Side-chain replacements in a nanobody against a ubiquitin-like domain

The target is a ubiquitin-like domain-containing protein from Lachnospiraceae.

Target sequence: MENIIVTVTDEAGHFSYDIEVSTKLEMNKLLNDIVEALNGYNPELFLNALRYEVVCIRTNRIIGSGDTLEDAGIWNGDILVLKRKESTYE

Starting nanobody, numbered sequentially rather than by an antibody scheme: QVQLVESGGGLVQAGGSLRLSCAASGRTLGIITMAWFRQAPGKEREFVAAVRDDGSTNYADSVKGRFTISRDNAKNTVFLQMNSLKPEDTAVYYCAANYVYIRGRGGPIYYYWGQGTQVTVSS

Here is the predicted structure of the unmutated complex.
């Protein structure tokens, strides 16, 4: 199946959404699509894709910007955390 | 990003038929759902029909049995075959698409929209 359902959340647990997305897009494009959709769905989030990397809880690995969810072995029901990039403030 | 262009609108007598087309260009990889919406003067935009990338379809109750949505994935084109048209079907018809389907109350949200095509059904 080219699409999967995953949960997207932030590190602090301020939001959690179940989303369906393609597994064939590289993460840099997919993250932009996710952030755009979440900001449109809940404008109070005001997310900026450039400030986040995506971590799968099950694998405990960052999904590389050039990797697809398929490349990263992401499954239906996985939880993807939008984690703020370390160098943002330090 | 996807760009959507509708065509096929026009004036038709009640009981007649029209076929709308929506051509998608730009990035089409990753589109989950394509849909038709319509907006009549003085009314809110309403859902008409949707087709998913796997071919499954969904229809508003007001058009079931009269309208058929189909998708040509090779051409990235969605069609709306409208039969047994009624004056109440008069509206601007919009094509819409999403890359991310957020599961939640109120149904799917669409982020990319065409310019619309006018359908007028005369009595």
């Amino acid at each position: 199946m080219e699409n999967i359902i995953v949960t997207v959340t932030d590190e602090a647990g301020h939001f959690s959404y179940d989303i369906e997305v393609s597994t064939k897009l590289e993460m840099n494009k997919l993250l932009n699509d996710i952030v755009e959709a979440l900001n449109g769905y809940n404008p109070e989030l005001f997310l900026n894709a450039l400030r986040y990397e995506v971590v799968c809880i099950r694998t405990n690995r960052i999904i590389g910007s050039g990797d697809t969810l398929e490349d990263a072995g992401i499954w239906n029901g996985d939880i993807l955390v939008l984690k703020r990039k370390e160098s943002t403030y330090e | 990003q996807v760009q959507l262009v509708e065509s096929g609108g026009g004036l038709v007598q009640a009981g007649g038929s029209l076929r709308l087309s929506c051509a998608a260009s730009g990035r089409t990889l990753g589109i989950i759902t394509m849909a038709w919406f319509r907006q009549a003067p003085g009314k809110e935009r309403e859902f008409v029909a949707a087709v998913r990338d796997d071919g499954s379809t969904n229809y508003a109750d007001s058009v079931k049995g009269r309208f058929t949505i189909s998708r040509d994935n090779a051409k990235n084109t969605v069609f709306l075959q409208m039969n047994s048209l009624k004056p109440e079907d008069t509206a601007v018809y919009y094509c819409a698409a999403n890359y991310v389907y957020i599961r939640g109350r109120g149904g799917p949200i669409y982020y990319y929209w065409g310019q619309g095509t006018q359908v007028t059904v005369s009595s």

Nothing here rests on a binding measurement; every structure and outcome is predicted.

If V100P and I109L are made together in CDR3 of the starting nanobody, our first template, binding is predicted to be far poorer. V100 sits among I19 and V21 on a target strand and D33, I34 and A37 on the target helix, while I109 leans on target Y41. The variant cannot be placed reliably. Proline restricts the backbone and may distort this central contact, but the two replacements cannot be judged separately.

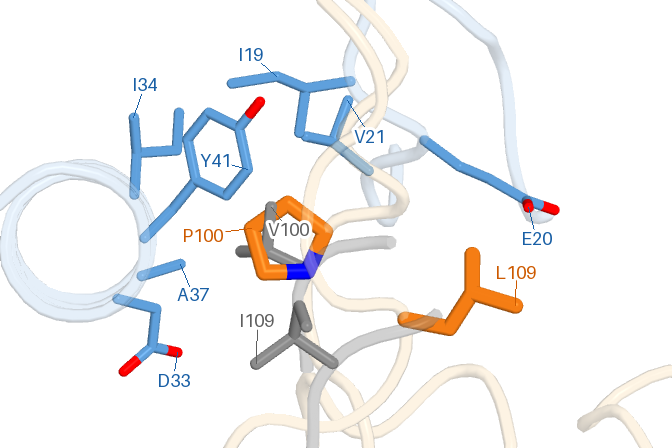
V100P and I109L near target I19, V21, A37 and Y41, with old side chains gray, new ones orange and target residues blue. Dashes in these pictures mark polar contacts in a single prediction; a bond that most other predictions lack is treated as absent in the text.

Here R52N, in CDR2, sharply lowers predicted binding. Arginine forms a salt bridge with target E20, whereas the shorter, neutral asparagine finds no stable partner. Binder R103 picks up a bridge to E20, but that apparently does not compensate.

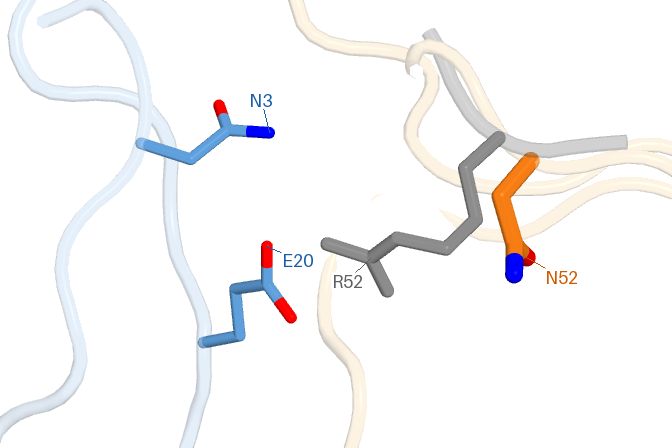
R52N beside target N3 and E20.

The I32M variant is expected to bind much less avidly than the template. This CDR1 isoleucine rests against target N3 and V21, and with methionine no dependable complex emerges. The site may prefer a compact, branched side chain to a long, flexible one.

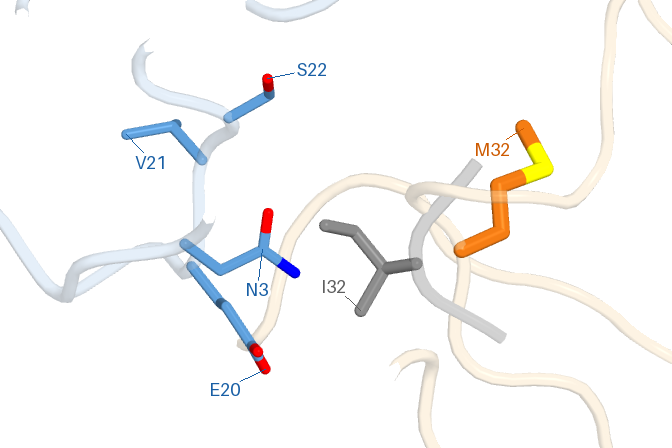
I32M with target N3, E20, V21 and S22.

If Y99L is made in CDR3, binding is expected to be much poorer. The tyrosine lies against target D33, and the leucine design has no trustworthy placement. A purely aliphatic side chain is plausibly a poor neighbor for that carboxylate.

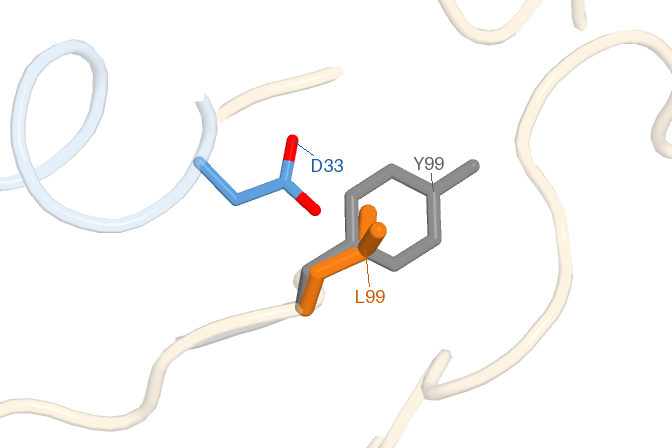
Y99L next to target D33.

Here R103P greatly lowers modelled binding. R103, in CDR3, contacts target I5 and D18 and makes a main-chain hydrogen bond with D18. The variant's position on the target is uncertain, but proline lacks an amide hydrogen and fits poorly into paired strands, so it probably disturbs this backbone pairing.

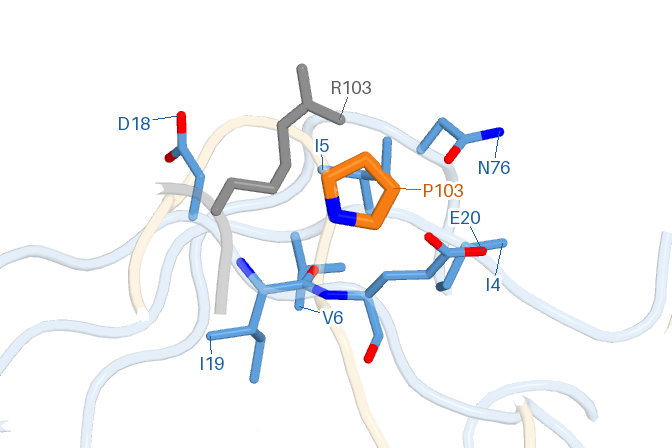
R103P, overlaid on the template's pose, near target I5, D18, I19 and E20.

The double variant D53K and Y99G is predicted to bind far less avidly than the template. In CDR2, D53 hydrogen-bonds to target N3 but lies near the like-charged target E2. Lysine could relieve that repulsion at the risk of the hydrogen bond, while glycine removes the ring that meets target D33. With no reliable complex to inspect, the loss cannot be assigned to either.

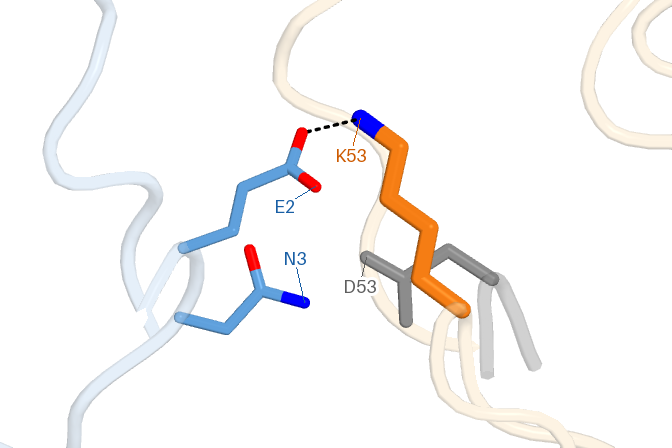
D53K beside target E2 and N3.

If Y111Q is made in CDR3, binding is expected to be comparable. Glutamine keeps the tyrosine's contact with target A37 but not its hydrogen bond to that residue's backbone. Elsewhere, binder Y112 loses its bond to target E36, while binder L29 and I32 gain contacts with target K24 and E20, respectively. These shifts may roughly cancel, and the starting sequence remains the template.

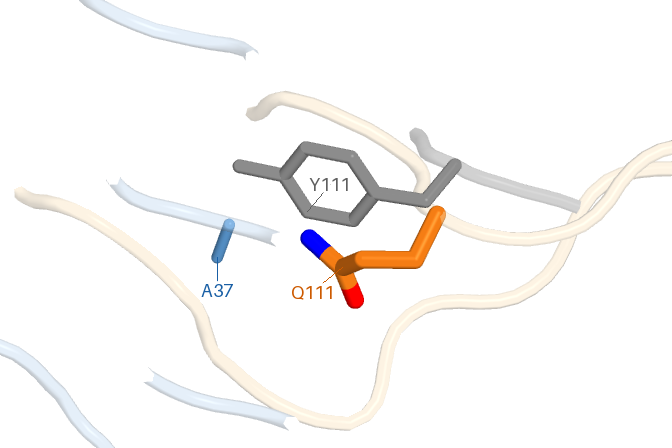
Y111Q next to target A37.

Here R103L raises predicted binding. Leucine preserves the main-chain hydrogen bond with target D18 and the contacts with I5 and D18, and it also reaches target I19. This suggests that the position needs an intact backbone pairing and nonpolar bulk more than a positive charge. This design becomes the template.

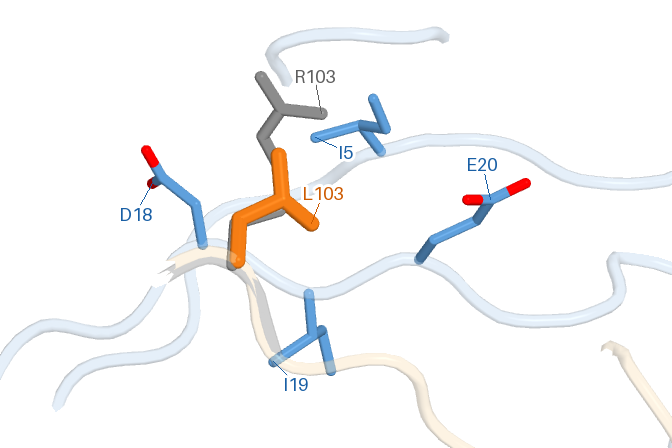
R103L with target I5, D18, I19 and E20.

The variant carrying Y101H and R105I, both in CDR3, is predicted to bind much less avidly than the new template. Histidine keeps the main-chain bond to target E20 and adds another hydrogen bond to it, while residue 105 only grazes target Y41 before and after. Binder Y111 loses its bond to the target A37 backbone, and binder R27 trades target L25 for K29. These modest changes do not readily explain so large a drop.

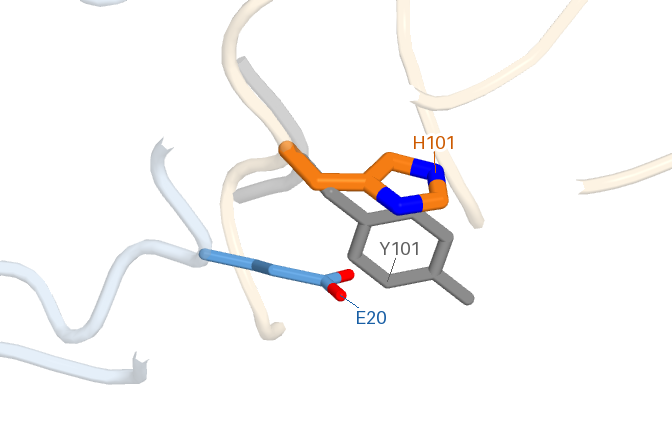
Y101H beside target E20.

If Y111W is made, binding is expected to be far poorer. The tyrosine fits against target A37 and G40 and hydrogen-bonds to the A37 backbone, but tryptophan holds no consistent contact. Binder I109 also leaves target Y41, and binder Y112 loses its bond to target E36. Since glutamine was tolerated, the indole is probably too bulky to lie against this part of the helix.

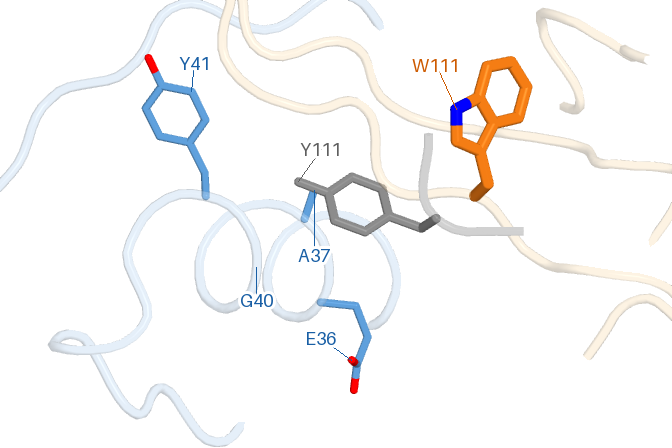
Y111W with target E36, A37, G40 and Y41.

Here L103N and Y112A together lower computed binding steeply. The nanobody shifts on the target. Asparagine gives up the leucine's contacts with target I5, D18 and I19, including the backbone bond, and merely brushes Y41, while alanine cannot supply the tyrosine's hydrogen bond to target E36. CDR3 thus loses holds on both strand and helix, and either loss could matter.

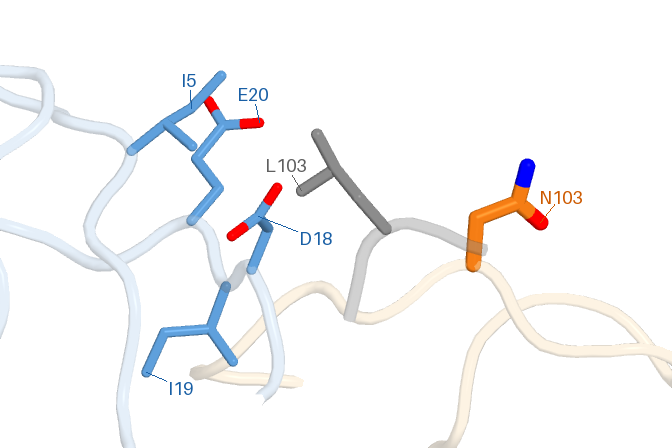
L103N with target I5, D18, I19 and E20.

The R105I variant, this time without a second replacement, is predicted to bind more avidly than the template. Where arginine hardly reaches target Y41, isoleucine settles against it, a sensible match of aliphatic side chain and aromatic ring. Binder I102 gains contact with target I19, and binder L103 with target E20. The earlier paired loss therefore points to Y101H, alone or in combination, despite its extra hydrogen bond. R105I joins R103L in the template.

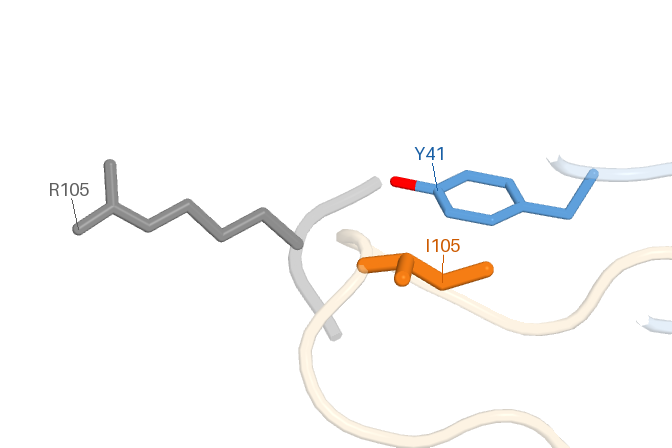
R105I next to target Y41.

If R27K is made in CDR1, binding is expected to be much poorer. Lysine retains the salt bridge with target D33 and the contact with target K29, but it no longer touches target L25. Arginine's broad guanidinium group may cover this surface better, although the lost contact seems small for the size of the effect.

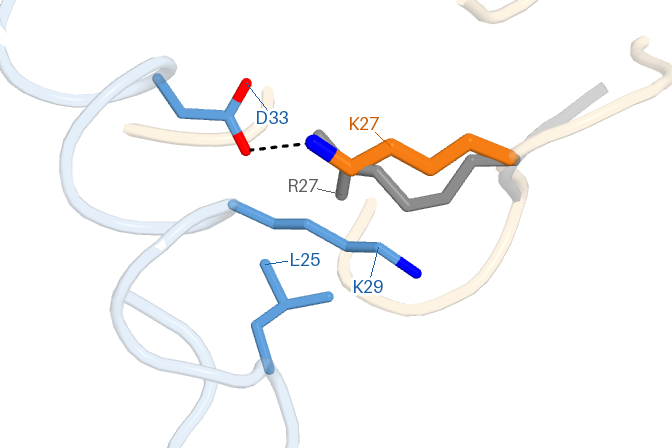
R27K with target L25, K29 and D33.

Here Y112F lowers predicted binding. The tyrosine both rests on target E36 and hydrogen-bonds to it, whereas phenylalanine scarcely meets it, and binder I102 slips off target I19. Only a hydroxyl has been removed, which suggests that it anchors the ring to the acidic face of the helix.

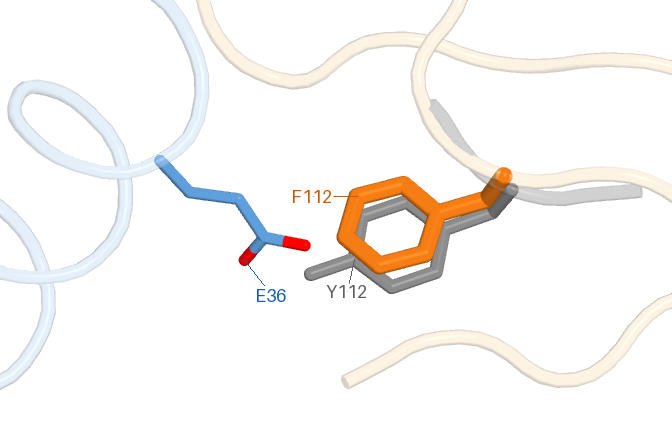
Y112F beside target E36.

The variant combining G30S and V100E is predicted to bind far less avidly than the template. G30, in CDR1, only skims target M1, S22 and L25, while V100 fills the largely hydrophobic patch between strand and helix. No credible binding mode is found. Burying a carboxylate there, next to target D33, is the likelier cause, though the serine may contribute.

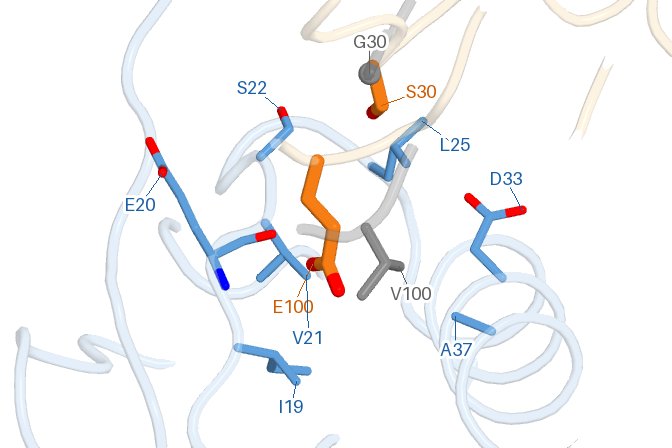
V100E and G30S, overlaid on the template's pose, near target I19, V21, S22, L25, D33 and A37.

If Y99L is made again, now on the template carrying L103 and I105, binding is still expected to be far poorer. This time leucine stays against target D33, as tyrosine does. However, binder I32 loses target V21, binder I102 loses target I19, and binder Y112 loses its bond to target E36. A nonpolar residue here may unsettle the seating of the surrounding loops.

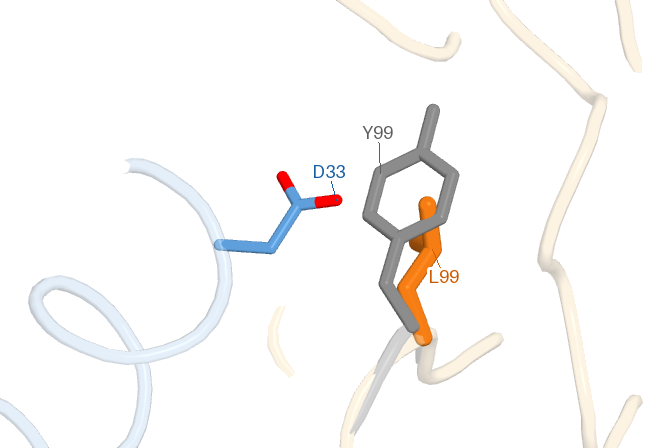
Y99L in the later template, next to target D33.

Here L29I in CDR1 and Y99R in CDR3 together raise predicted binding. Isoleucine keeps the leucine's contacts with target K24 and L25. Arginine keeps the tyrosine's contact with target D33, adds a salt bridge to it and reaches target L25. Binder R27 leaves L25 and D33 to pair with target E26, binder Q1 engages target K29, and binder I32 loses target V21. The new charge pairing is an attractive explanation, but neither replacement is tested alone. Both enter the template.

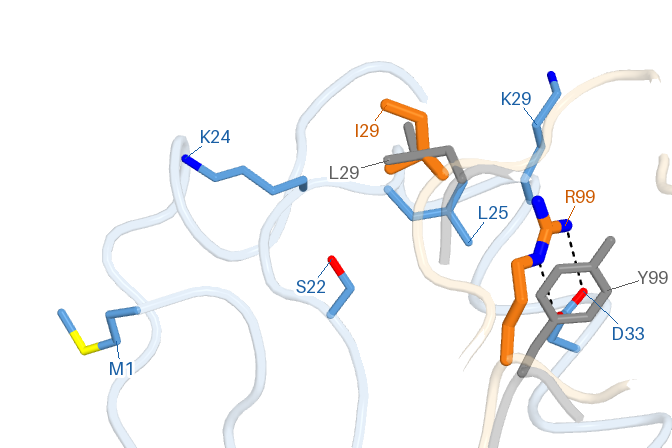
Y99R and L29I with target K24, L25, K29 and D33.

The I29T variant is expected to bind about as well as the template. Threonine touches target K24 and L25 just as isoleucine does, although binder Q1 drops a hydrogen bond to target D33. This position against the target loop seems to accept a smaller, more polar branched residue. The template keeps I29.

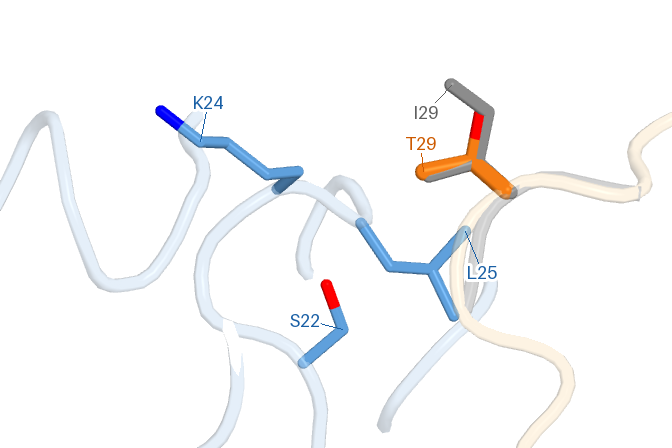
I29T with target S22, K24 and L25.

If V100K is made, binding is predicted to be far poorer. Valine nestles among target I19, V21, D33, I34 and A37, and the lysine design cannot be positioned with any certainty. Even with an aspartate nearby, a long charged side chain probably cannot substitute for a small nonpolar one, in keeping with the designs that contained proline or glutamate here.

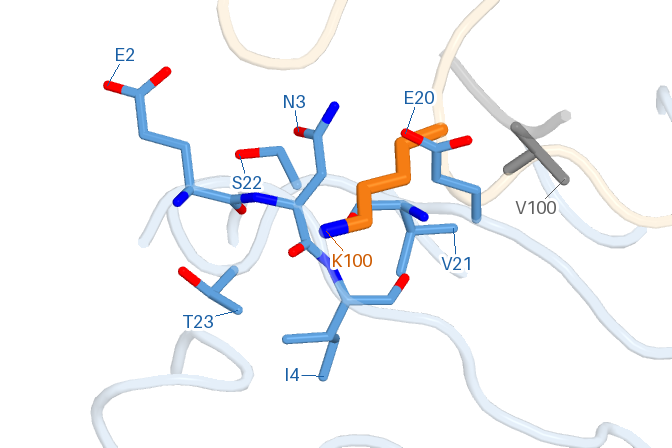
V100K, overlaid on the template's pose, with target N3, E20, V21 and S22.

The best design overall carries L29I, Y99R, R103L and R105I. It is predicted to bind far better than the starting nanobody, and its interface is modelled with confidence.

Final sequence: QVQLVESGGGLVQAGGSLRLSCAASGRTIGIITMAWFRQAPGKEREFVAAVRDDGSTNYADSVKGRFTISRDNAKNTVFLQMNSLKPEDTAVYYCAANRVYILGIGGPIYYYWGQGTQVTVSS

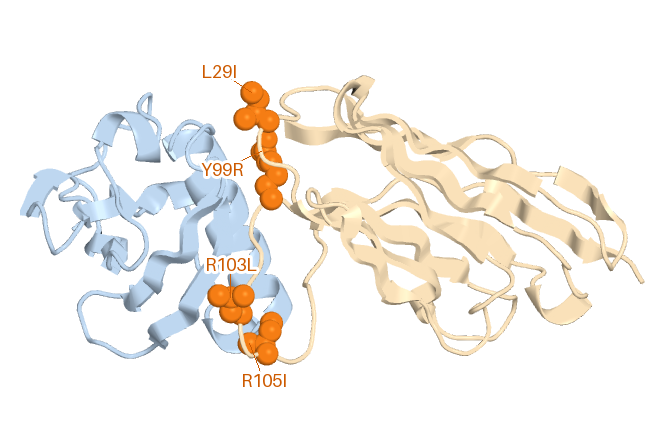
The whole final complex, with the target pale blue, the binder pale orange and the side chains that differ from the start as orange spheres.

The predictions favor a binder whose CDR3 pairs with the target strand and lays nonpolar side chains between that strand and the helix. The backbones of binder residues 101 and 103 bond to target E20 and D18. A small hydrophobic valine suits position 100, with I102 nearby against target Y17, A37 and L38. Leucine is preferred to arginine at 103, beside target I5, and isoleucine to arginine at 105, where it joins binder I109 on target Y41.

Around this core, the predictions favor arginines facing the target's acids, with R52 at E20, R27 at E26 and, on evidence from a paired replacement, R99 at D33. They also favor a tyrosine hydroxyl at binder position 112 and isoleucine at 32, while position 29 tolerates threonine and 111 tolerates glutamine. They argue against charge at 100, proline in the strand-pairing segment, leucine at 99, tryptophan at 111 and probably histidine at 101. Even conservative replacements such as R27K, I32M and Y112F are predicted to weaken binding.